# Shaping a minibinder against a phosphonate transporter's binding protein

A loop tyrosine on the target meets both a helix and a loop of the starting binder. The target is a phosphate/phosphite/phosphonate ABC transporter substrate-binding protein from Bacilli, and its partner is an 81-residue minibinder.

Target sequence: MKKTFKLLPFLLLLCILASCERNSSTQQIIFSEEEKQTPDSIQDEKNPIRLAISSVLSPTDTIVHYREIVNYIVEKLNRPAILIQRRSYNEISNLMVNGGADIALLPTGAYILYKDKGGFEGIATQERFGSPYYYGYIITKGENEFLELNDLKGKDIAFYDPSSYSGYLFVEEELEDRGEDIKSFFGRHVYTYSHEGSINAVLNSIVDAAAVNSLAFETMKRENPQETAMLKIIEKSMPLGTGPVVIRSNLPEEEKELIKESFLTMHEQEFMKQVLQGLYIDRFIPFDSEYYEVPYEMDE

Starting binder: MKIELDVDNPEIREVVKEFLREQLFIKLTENGFSEDKARKFTEILLSSEEFFMKAVEHIEADLLPNGDVEMDLNLEELVKR

Predicted starting complex, target first:
Amino acid sequence: MKKTFKLLPFLLLLCILASCERNSSTQQIIFSEEEKQTPDSIQDEKNPIRLAISSVLSPTDTIVHYREIVNYIVEKLNRPAILIQRRSYNEISNLMVNGGADIALLPTGAYILYKDKGGFEGIATQERFGSPYYYGYIITKGENEFLELNDLKGKDIAFYDPSSYSGYLFVEEELEDRGEDIKSFFGRHVYTYSHEGSINAVLNSIVDAAAVNSLAFETMKRENPQETAMLKIIEKSMPLGTGPVVIRSNLPEEEKELIKESFLTMHEQEFMKQVLQGLYIDRFIPFDSEYYEVPYEMDE
Amino acid sequence: MKIELDVDNPEIREVVKEFLREQLFIKLTENGFSEDKARKFTEILLSSEEFFMKAVEHIEADLLPNGDVEMDLNLEELVKR
């Protein structure tokens, strides 16, 4: 549905002027082969190490923590580094496939989807809340009489989006194994694009249940323990490894080993341990491809 | 003329939030939520930066010759029956 509104003339001028002003220090790296540029002031004789992250879940305080990780890598390698931000993990995954970044923290689903395209390899897994694994949870209010998935037939549910394993796909696959589907099994379903939004929708009795990422649930549990104590988990997916750290495969082996060791040991410095705690990361542990094996084929 | 919405600007962000508030309420009620639930759900969704930025990605904004901005939201990917 269309809506028209008037901009103030002063606001229109600011929009036009802002859109005309771009420089390389604020520019996101573009995947087009024509847009890649070498930073000029930091990196006259060496290309910087490029670490890519998604900005979708990166409020201002999160970006500060990632900059400290970058600073730590600079010190360990004695080499310049920059932080690259993109709005989607598909963009970051394509950077890694095409050599547009050297290091990335990928979500698990992006890793699984892109790992066979080549160009990068896993070097570390995040330990979070004491585990290298995360799950899809189906949650409901503790006062509800729902105890398992079948109790939700005809009920309303919130999902994250159709590409999310923990926020959708594990539920779809469970139903398909029973000869059911999302549309005929549930009453209404809504894609919230927010695990927090899905949790809050359950808390406010707007929907009966939600499929959510276990790491998002545990984060909210730490931040809002009284509210999350009113919830229960009635379904839990198979485990999957947390989002891995990946590295560009064609970096020199000596450099890859230094980067890998930097991630695996940074928690041993008290300052870096605090930086990681601000991201809800206990430490990085060695990568293992078994963390990312699914027993069934994920379409895409 | 197509334009990009600068939602880092607080005045533009507030206008965009009011537009989204209206559109979400309409879509949620069309999907069978009561008006009370649709209002509550709309505020829950818009309080999330993740959802807000995702919703902005689905807005097409056009600068009209008279200086007005026309916004159109494709909600079909966000809310389904």
């Amino acid at each position: 549905m269309k809506k028209t509104f008037k901009l103030l003339p002063f606001l229109l001028l600011l929009c036009i002027l802002a859109s005309c002003e771009r420089n390389s220090s604020t520019q996101q790296i573009i995947f087009s082969e024509e847009e890649k540029q070498t930073p000029d002031s930091i990196q006259d004789e060496k290309n910087p190490i490029r670490l890519a992250i998604s900005s979708v879940l990166s409020p201002t305080d999160t970006i500060v923590h990632y900059r400290e990780i970058v600073n730590y890598i600079v010190e360990k390698l004695n080499r310049p580094a920059i932080l690259i931000q993109r709005r989607s993990y598909n963009e970051i995954s394509n950077l890694m496939v095409n050599g547009g970044a050297d290091i990335a923290l990928l979500p698990t689903g992006a890793y699984i989807l892109y790992k066979d395209k080549g160009g990068f390899e896993g070097i570390a897994t995040q330990e979070r809340f004491g585990s290298p694994y995360y799950y899809g949870y189906i949650i409901t209010k503790g006062e509800n009489e729902f105890l398992e998935l079948n109790d939700l037939k005809g009920k309303d549910i919130a999902f994250y989006d159709p590409s999310s394993y923990s926020g959708y796909l594990f539920v779809e696959e469970e139903l398909e194994d029973r000869g059911e589907d999302i549309k005929s099994f549930f009453g209404r379903h809504v894609y919230t694009y927010s695990h927090e939004g899905s949790i809050n929708a359950v808390l406010n009795s707007i929907v009966d249940a939600a499929a959510v990422n276990s790491l998002a649930f545990e984060t909210m549990k730490r931040e809002n323990p009284q509210e999350t104590a009113m919830l229960k988990i009635i379904e839990k997916s198979m485990p999957l490894g947390t989002g891995p750290v990946v590295i560009r495969s064609n970096l020199p082996e000596e450099e890859k080993e230094l980067i890998k060791e930097s991630f695996l040991t940074m928690h041993e410095q008290e300052f870096m341990k605090q930086v990681l705690q601000g991201l809800y990361i206990d430490r990085f542990i060695p990568f293992d491809s078994e963390y990312y094996e699914v027993p069934y084929e994920m379409d895409e | 003329m197509k334009i990009e919405l600068d939602v880092d600007n607080p005045e533009i962000r507030e206008v965009v939030k009011e537009f989204l508030r209206e559109q979400l309420f309409i879509k949620l009620t069309e999907n069978g939520f009561s008006e009370d639930k649709a209002r509550k759900f709309t505020e829950i969704l818009l309080s999330s930066e993740e959802f807000f930025m995702k919703a902005v990605e689905h807005i097409e904004a056009d600068l009209l010759p008279n200086g007005d901005v026309e916004m159109d939201l494709n909600l079909e990917e966000l809310v389904k029956r």

Every structure and outcome here is computed, and none has been confirmed by experiment. Each mutant is built on, and compared with, the template, meaning the best binder so far. Residues belong to the binder unless marked as the target's.

## The first helix and second strand

What happens with leucine in place of Gln23 and glycine in place of Asp72?

Prediction: The mutant ranks about level, so the template stays. Leu23 still rests against target Met1. Gly72 gives up a hydrogen bond to that residue's backbone and most of the contact with target Lys2, suggesting that both are dispensable.

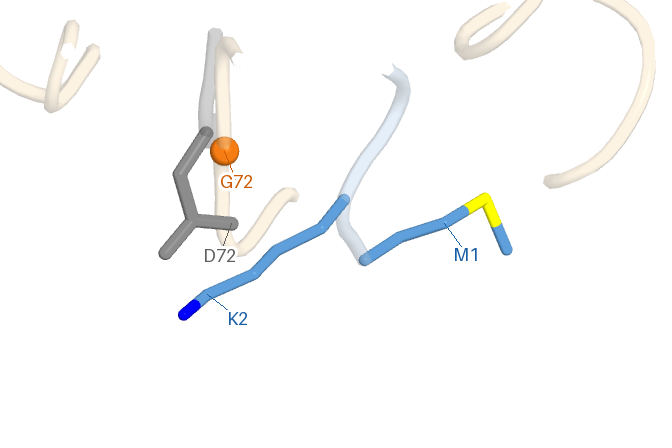
Glycine in place of Asp72 beside target Met1 and Lys2, with the old residue gray, the new orange and the target blue. These views use one predicted model apiece and draw its polar contacts as dashes; the text goes by what most predictions agree on, which may be fewer bonds.

What about leucine in place of Ile12, with asparagine in place of His58?

Prediction: The pair is predicted to improve binding and becomes the template. Leu12 touches target Cys15 as isoleucine does, while position 58, in the third helix, makes no lasting target contact either way. The contacts do not explain the gain.

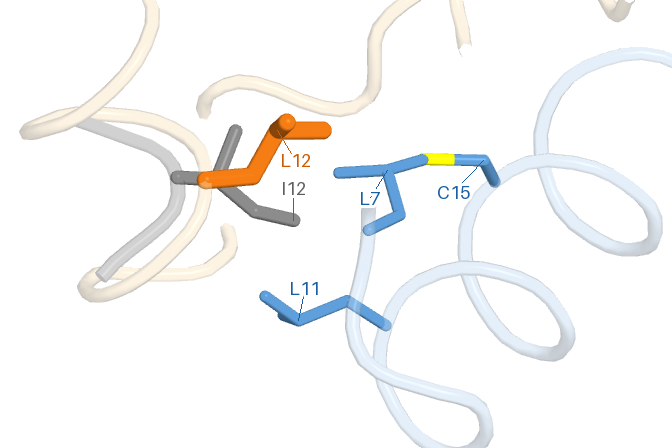
Leucine in place of Ile12, near target Leu7, Leu11 and Cys15.

## The helices facing target Val190 to Ile206, and their surroundings

How does the binder fare with leucine in place of Phe41 and tryptophan in place of Glu70?

Prediction: It is comparable by the score, and neither change is kept. In the second helix, the smaller Leu41 retains target Val190 and Ile206 but loses target Thr192 and Ala201. On the strand, Trp70 lies against target Lys2 and Thr4, perhaps offsetting a lost salt bridge to that lysine.

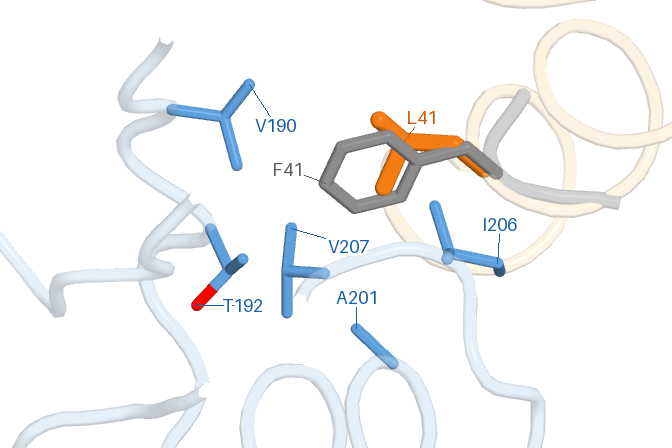
Leucine in place of Phe41, among target Val190, Thr192, Ala201 and Ile206.

What follows from tyrosine in place of Leu45 and aspartate in place of Glu50?

Prediction: These changes are predicted to weaken binding and are dropped. Tyr45 keeps target Thr192 and adds a hydrogen bond to the backbone of target Tyr191. In the third helix, the shorter Asp50 loses a hydrogen bond to target Tyr160 and contact with target Tyr193, the loop tyrosine. Either change could be responsible.

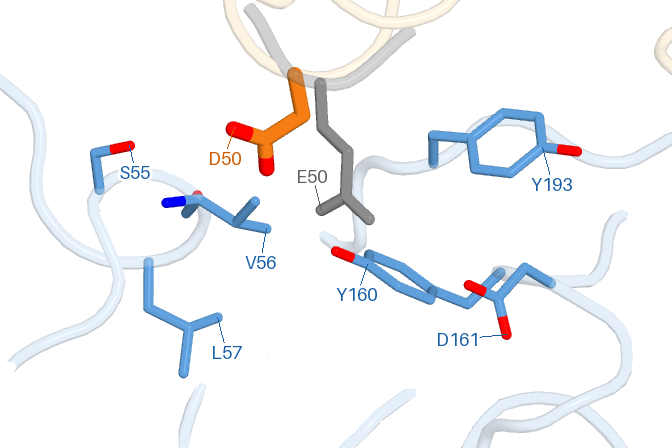
Aspartate in place of Glu50, near target Val56, Tyr160 and Tyr193.

And lysine in place of Gln23, with tyrosine in place of Phe41?

Prediction: The rank hardly moves, and the template stands. Lys23 and Tyr41 gain hydrogen bonds to the target backbone at Lys2 and Tyr191, respectively, but the ring leaves target Thr192 and Ala201. Added hydrogen bonds need not bring a net gain.

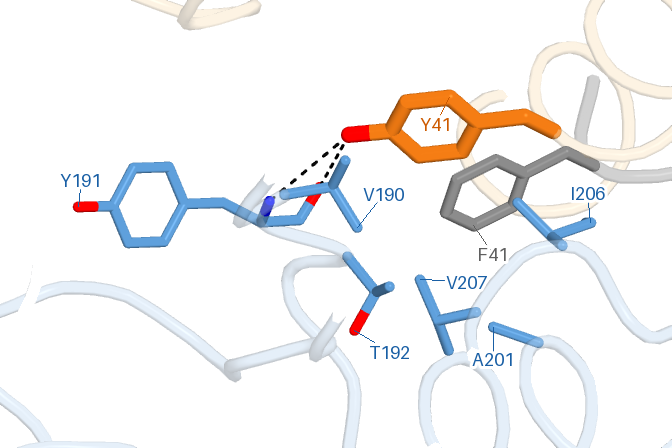
Tyrosine in place of Phe41, near target Val190, Tyr191 and Ile206.

Where do threonine in place of Asp8 and phenylalanine in place of Asp72 leave the design?

Prediction: Modelled binding is much the same, so neither is adopted. Loop residue 8 loses its salt bridge to target Arg87, and Phe72 trades a hydrogen bond for packing on target Met1. Neither acid appears essential.

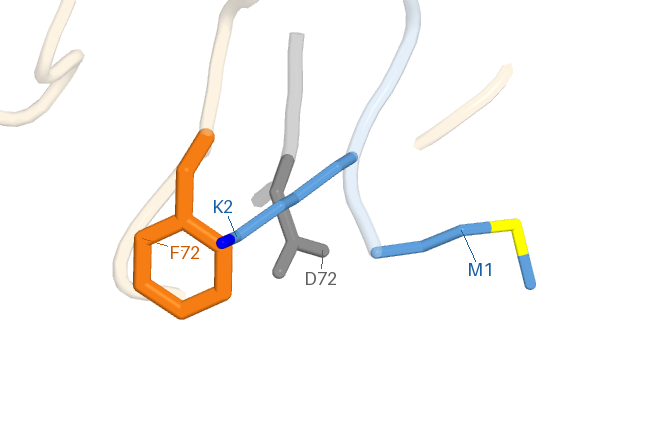
Phenylalanine in place of Asp72, beside target Met1 and Lys2.

What comes of two loop changes, tyrosine in place of Phe33 and alanine in place of Val79?

Prediction: The mutant roughly ties with the template, which remains. Tyr33 preserves an aromatic ring against target Arg188 and Ile206, while the small Ala79 no longer reaches target Val190.

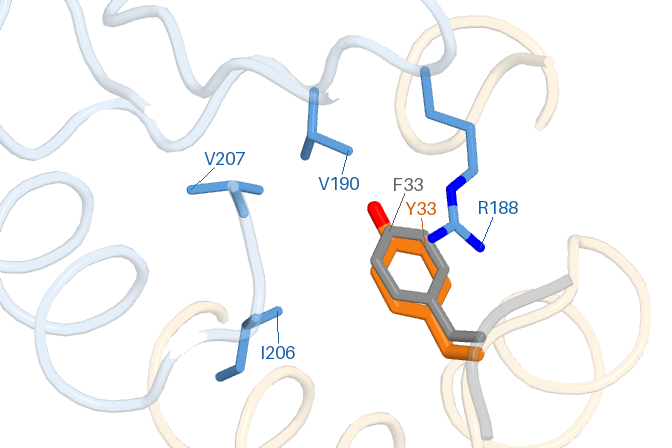
Tyrosine in place of Phe33, near target Arg188 and Ile206.

How about lysine in place of Phe51, with glutamate in place of Asp72?

Prediction: This mutant ranks far lower and is discarded. In the template, Phe51 lies against target Thr192 and Tyr193, and Asp72 meets target Met1 and Lys2. The mutant cannot be placed reliably, so its contacts are unknown. Replacing a packed ring with a charge may be costly, but Glu72 could also contribute.

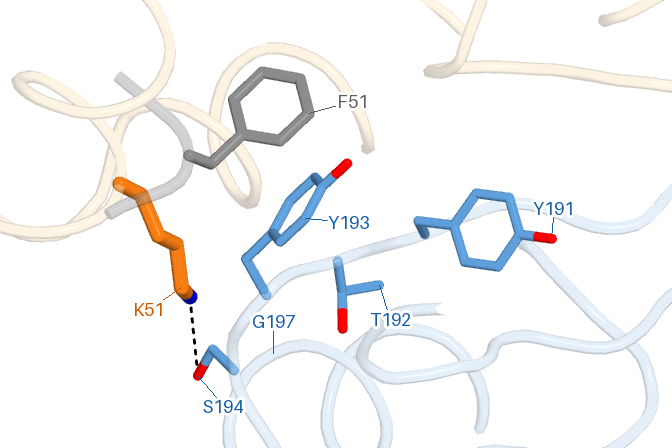
Lysine in place of Phe51, with target Thr192 and Tyr193.

What is the effect of arginine in place of Lys37 and aspartate in place of Glu50?

Prediction: The pair is inferior by the score and is set aside. Arg37 keeps a hydrogen bond to the backbone of target Ser205, but leaves target Ile206 and brings its positive charge near target Arg188. Asp50 again loses target Tyr160 and only grazes target Tyr193. Both Asp50 mutants rank lower, suggesting that glutamate's reach matters, though neither isolates it.

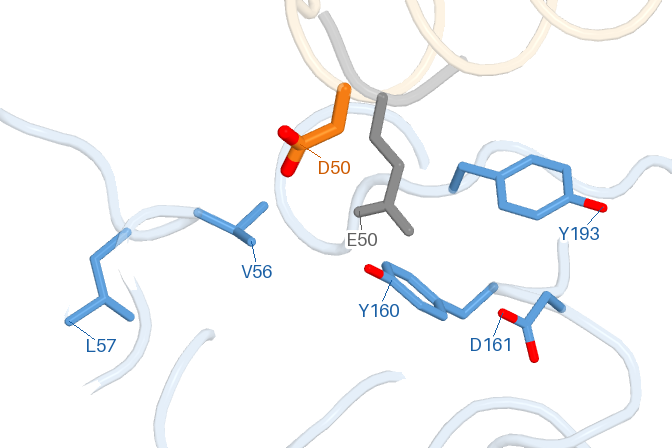
Aspartate in place of Glu50, with target Tyr160, Asp161 and Tyr193.

What if the binder has methionine in place of Ile26 and tryptophan in place of Ile44?

Prediction: The combination is predicted to impair binding severely, and the template stays. Ile26 normally touches target Met1, and Ile44 fits against a target helix at Gly197 and Asn200. No dependable arrangement emerges for the mutant. Tryptophan may be too bulky there, though Met26 is not cleared.

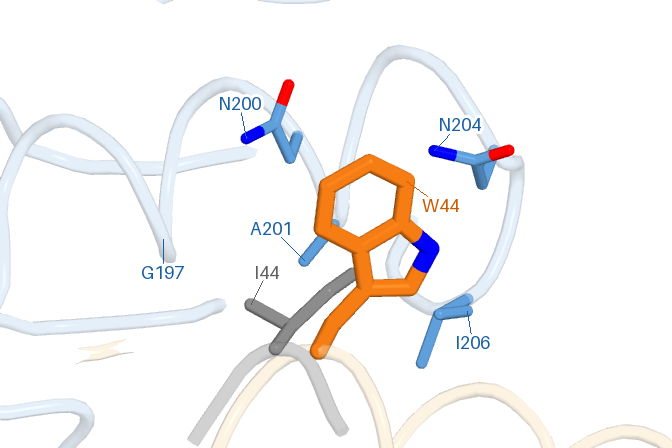
Tryptophan in place of Ile44, with target Gly197, Asn200 and Asn204.

And asparagine in place of Ile44, with glutamate in place of Asp72?

Prediction: Far inferior by the score, this mutant is dropped. Asn44 forms hydrogen bonds to target Asn200 and the backbone of target Gly197. Glu72 and its neighbor Leu73 lose the hydrogen bonds to target Met1. Position 44 may need a medium-sized nonpolar side chain, but both Glu72 mutants also fall steeply, so the cause remains uncertain.

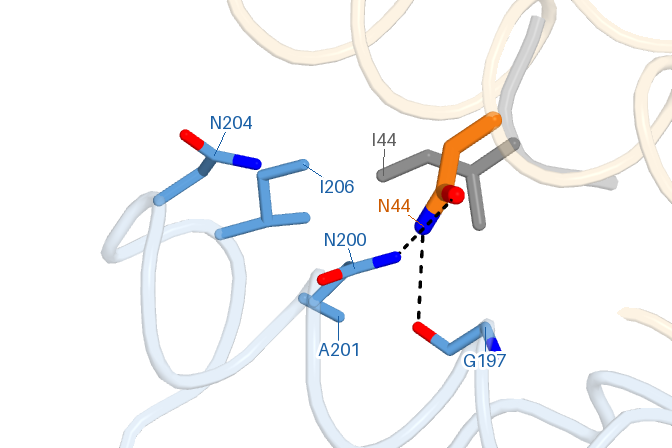
Asparagine in place of Ile44, near target Gly197 and Asn200.

## The binder's loops and the target's N-terminal stretch

What results from glycine in place of Phe33 and asparagine in place of Leu64?

Prediction: They are predicted to weaken binding greatly and are not kept. Gly33 loses target Arg188 and Ile206, and Asn64, in the first strand, loses a faint touch on target Thr4. The binder shifts, and Glu22 loses its salt bridge to target Lys3. The missing ring seems the likelier cause.

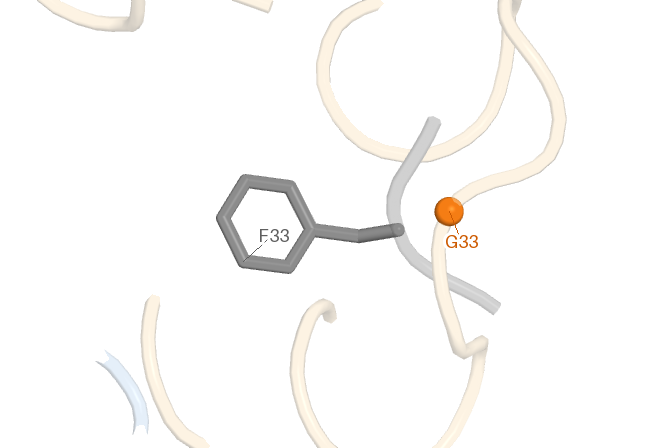
Glycine in place of Phe33, with the old binder laid onto the new pose and no target residue close enough to draw.

How do arginine in place of Glu4 and asparagine in place of Asp72 compare?

Prediction: They rank about even, leaving the template as it is. Loop residue 4 loses target Ser19 and Arg22. Asn72 keeps target Lys2 without the hydrogen bond to target Met1, so losing that bond alone is unlikely to explain the Glu72 results.

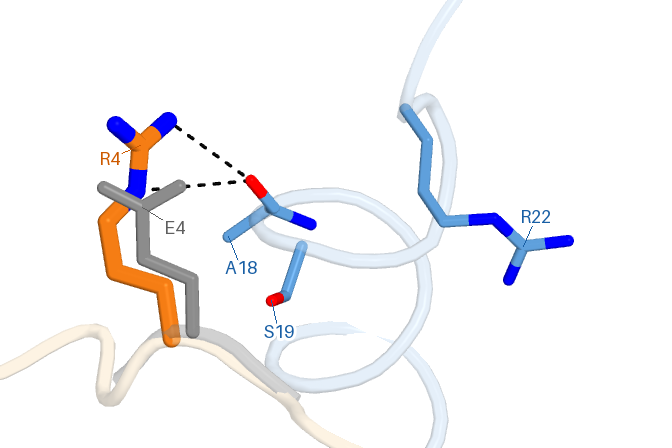
Arginine in place of Glu4, with target Ala18, Ser19 and Arg22.

What about isoleucine in place of Leu12 and valine in place of Phe33?

Prediction: The mutant ranks much lower and is rejected. Ile12, the starting residue, touches target Leu11 and Cys15. Val33 makes no stable target contact, and Gly32 loses its backbone hydrogen bond to target Arg188. Given the tyrosine and glycine results, position 33 appears to need a ring, although the reversal at 12 may add to the loss.

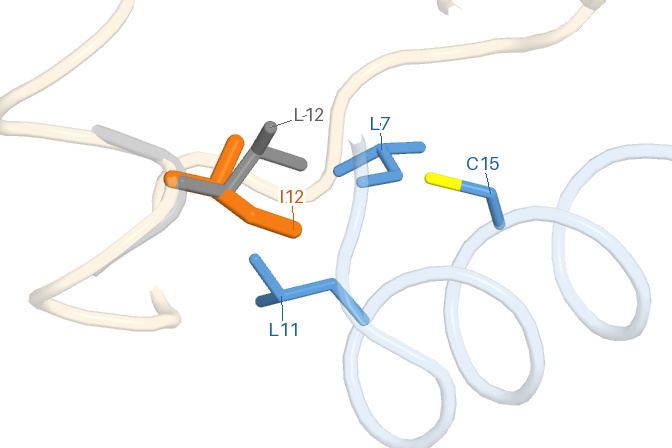
Isoleucine in place of Leu12, near target Leu7, Leu11 and Cys15.

What happens with alanine in place of Glu4 and leucine in place of Met71?

Prediction: Together they are predicted to strengthen binding, and this becomes the template. Ala4 contacts target Gln28 instead of target Ser19 and Arg22. Leu71 preserves backbone pairing with target Lys3 and packing against target Phe5, while Leu12 gains target Leu11. Better nonpolar fit is plausible, but neither change can be credited alone.

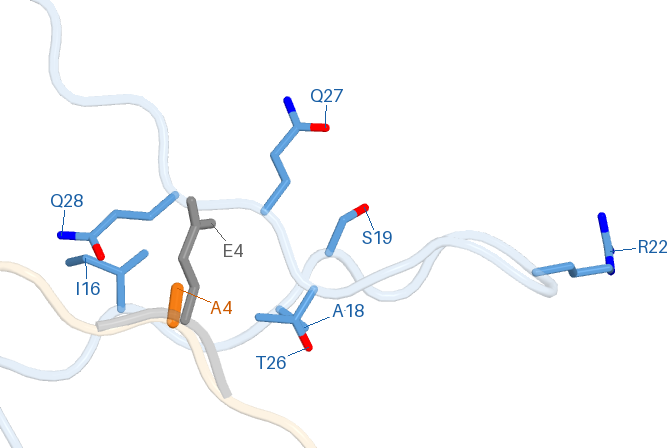
Alanine in place of Glu4, with target Ser19, Arg22 and Gln28.

Where does methionine in place of Lys40 lead, together with glycine in place of Leu71?

Prediction: Computed binding is little changed, and the template holds. In the second helix, Met40 settles against target Asn204 and Ile206, which lysine only brushes. Gly71 loses target Phe5 but still pairs with the backbone of target Lys3. The gain and loss may cancel.

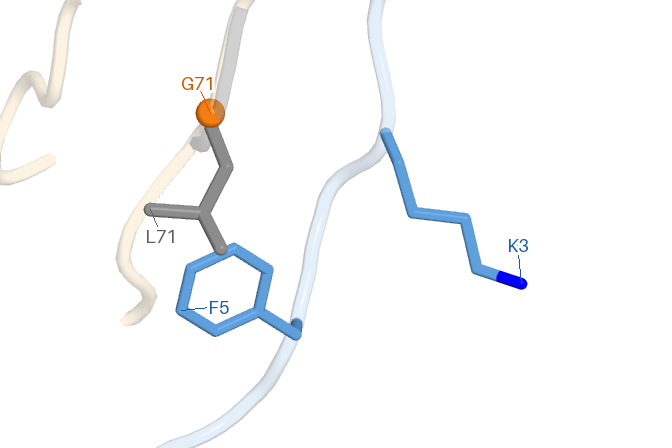
Glycine in place of Leu71, beside target Lys3 and Phe5.

## The whole interface

The best design has alanine in place of Glu4, leucine in place of Ile12, asparagine in place of His58 and leucine in place of Met71. It ranks higher than the start, with a confidently predicted interface.

Final binder: MKIALDVDNPELREVVKEFLREQLFIKLTENGFSEDKARKFTEILLSSEEFFMKAVENIEADLLPNGDVELDLNLEELVKR

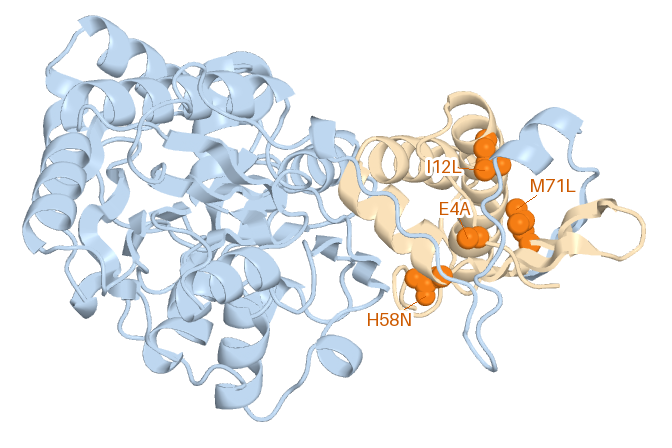
The final complex, with the target pale blue, the binder pale orange and side chains that differ from the start as orange spheres.

Because the changes come in pairs, preferences at single positions are inferences. The predictions favor an aromatic ring at 33 against target Arg188 and Ile206, a medium-sized nonpolar residue at 44 against target Gly197 and Asn200, and phenylalanine at 51 against target Thr192 and Tyr193. They also favor glutamate at 50, long enough to reach target Tyr160.

Along the target's N-terminal stretch, the favored design pairs the backbones of residues 69, 71 and 73 with target Phe5, Lys3 and Met1, and carries nonpolar Ala4, Leu12 and Leu71. Positions 23, 41 and 72 accept some variety. The predictions argue against a small residue at 33, a bulky or polar one at 44, a shortened acid at 50, a charge at 51 and possibly glutamate at 72.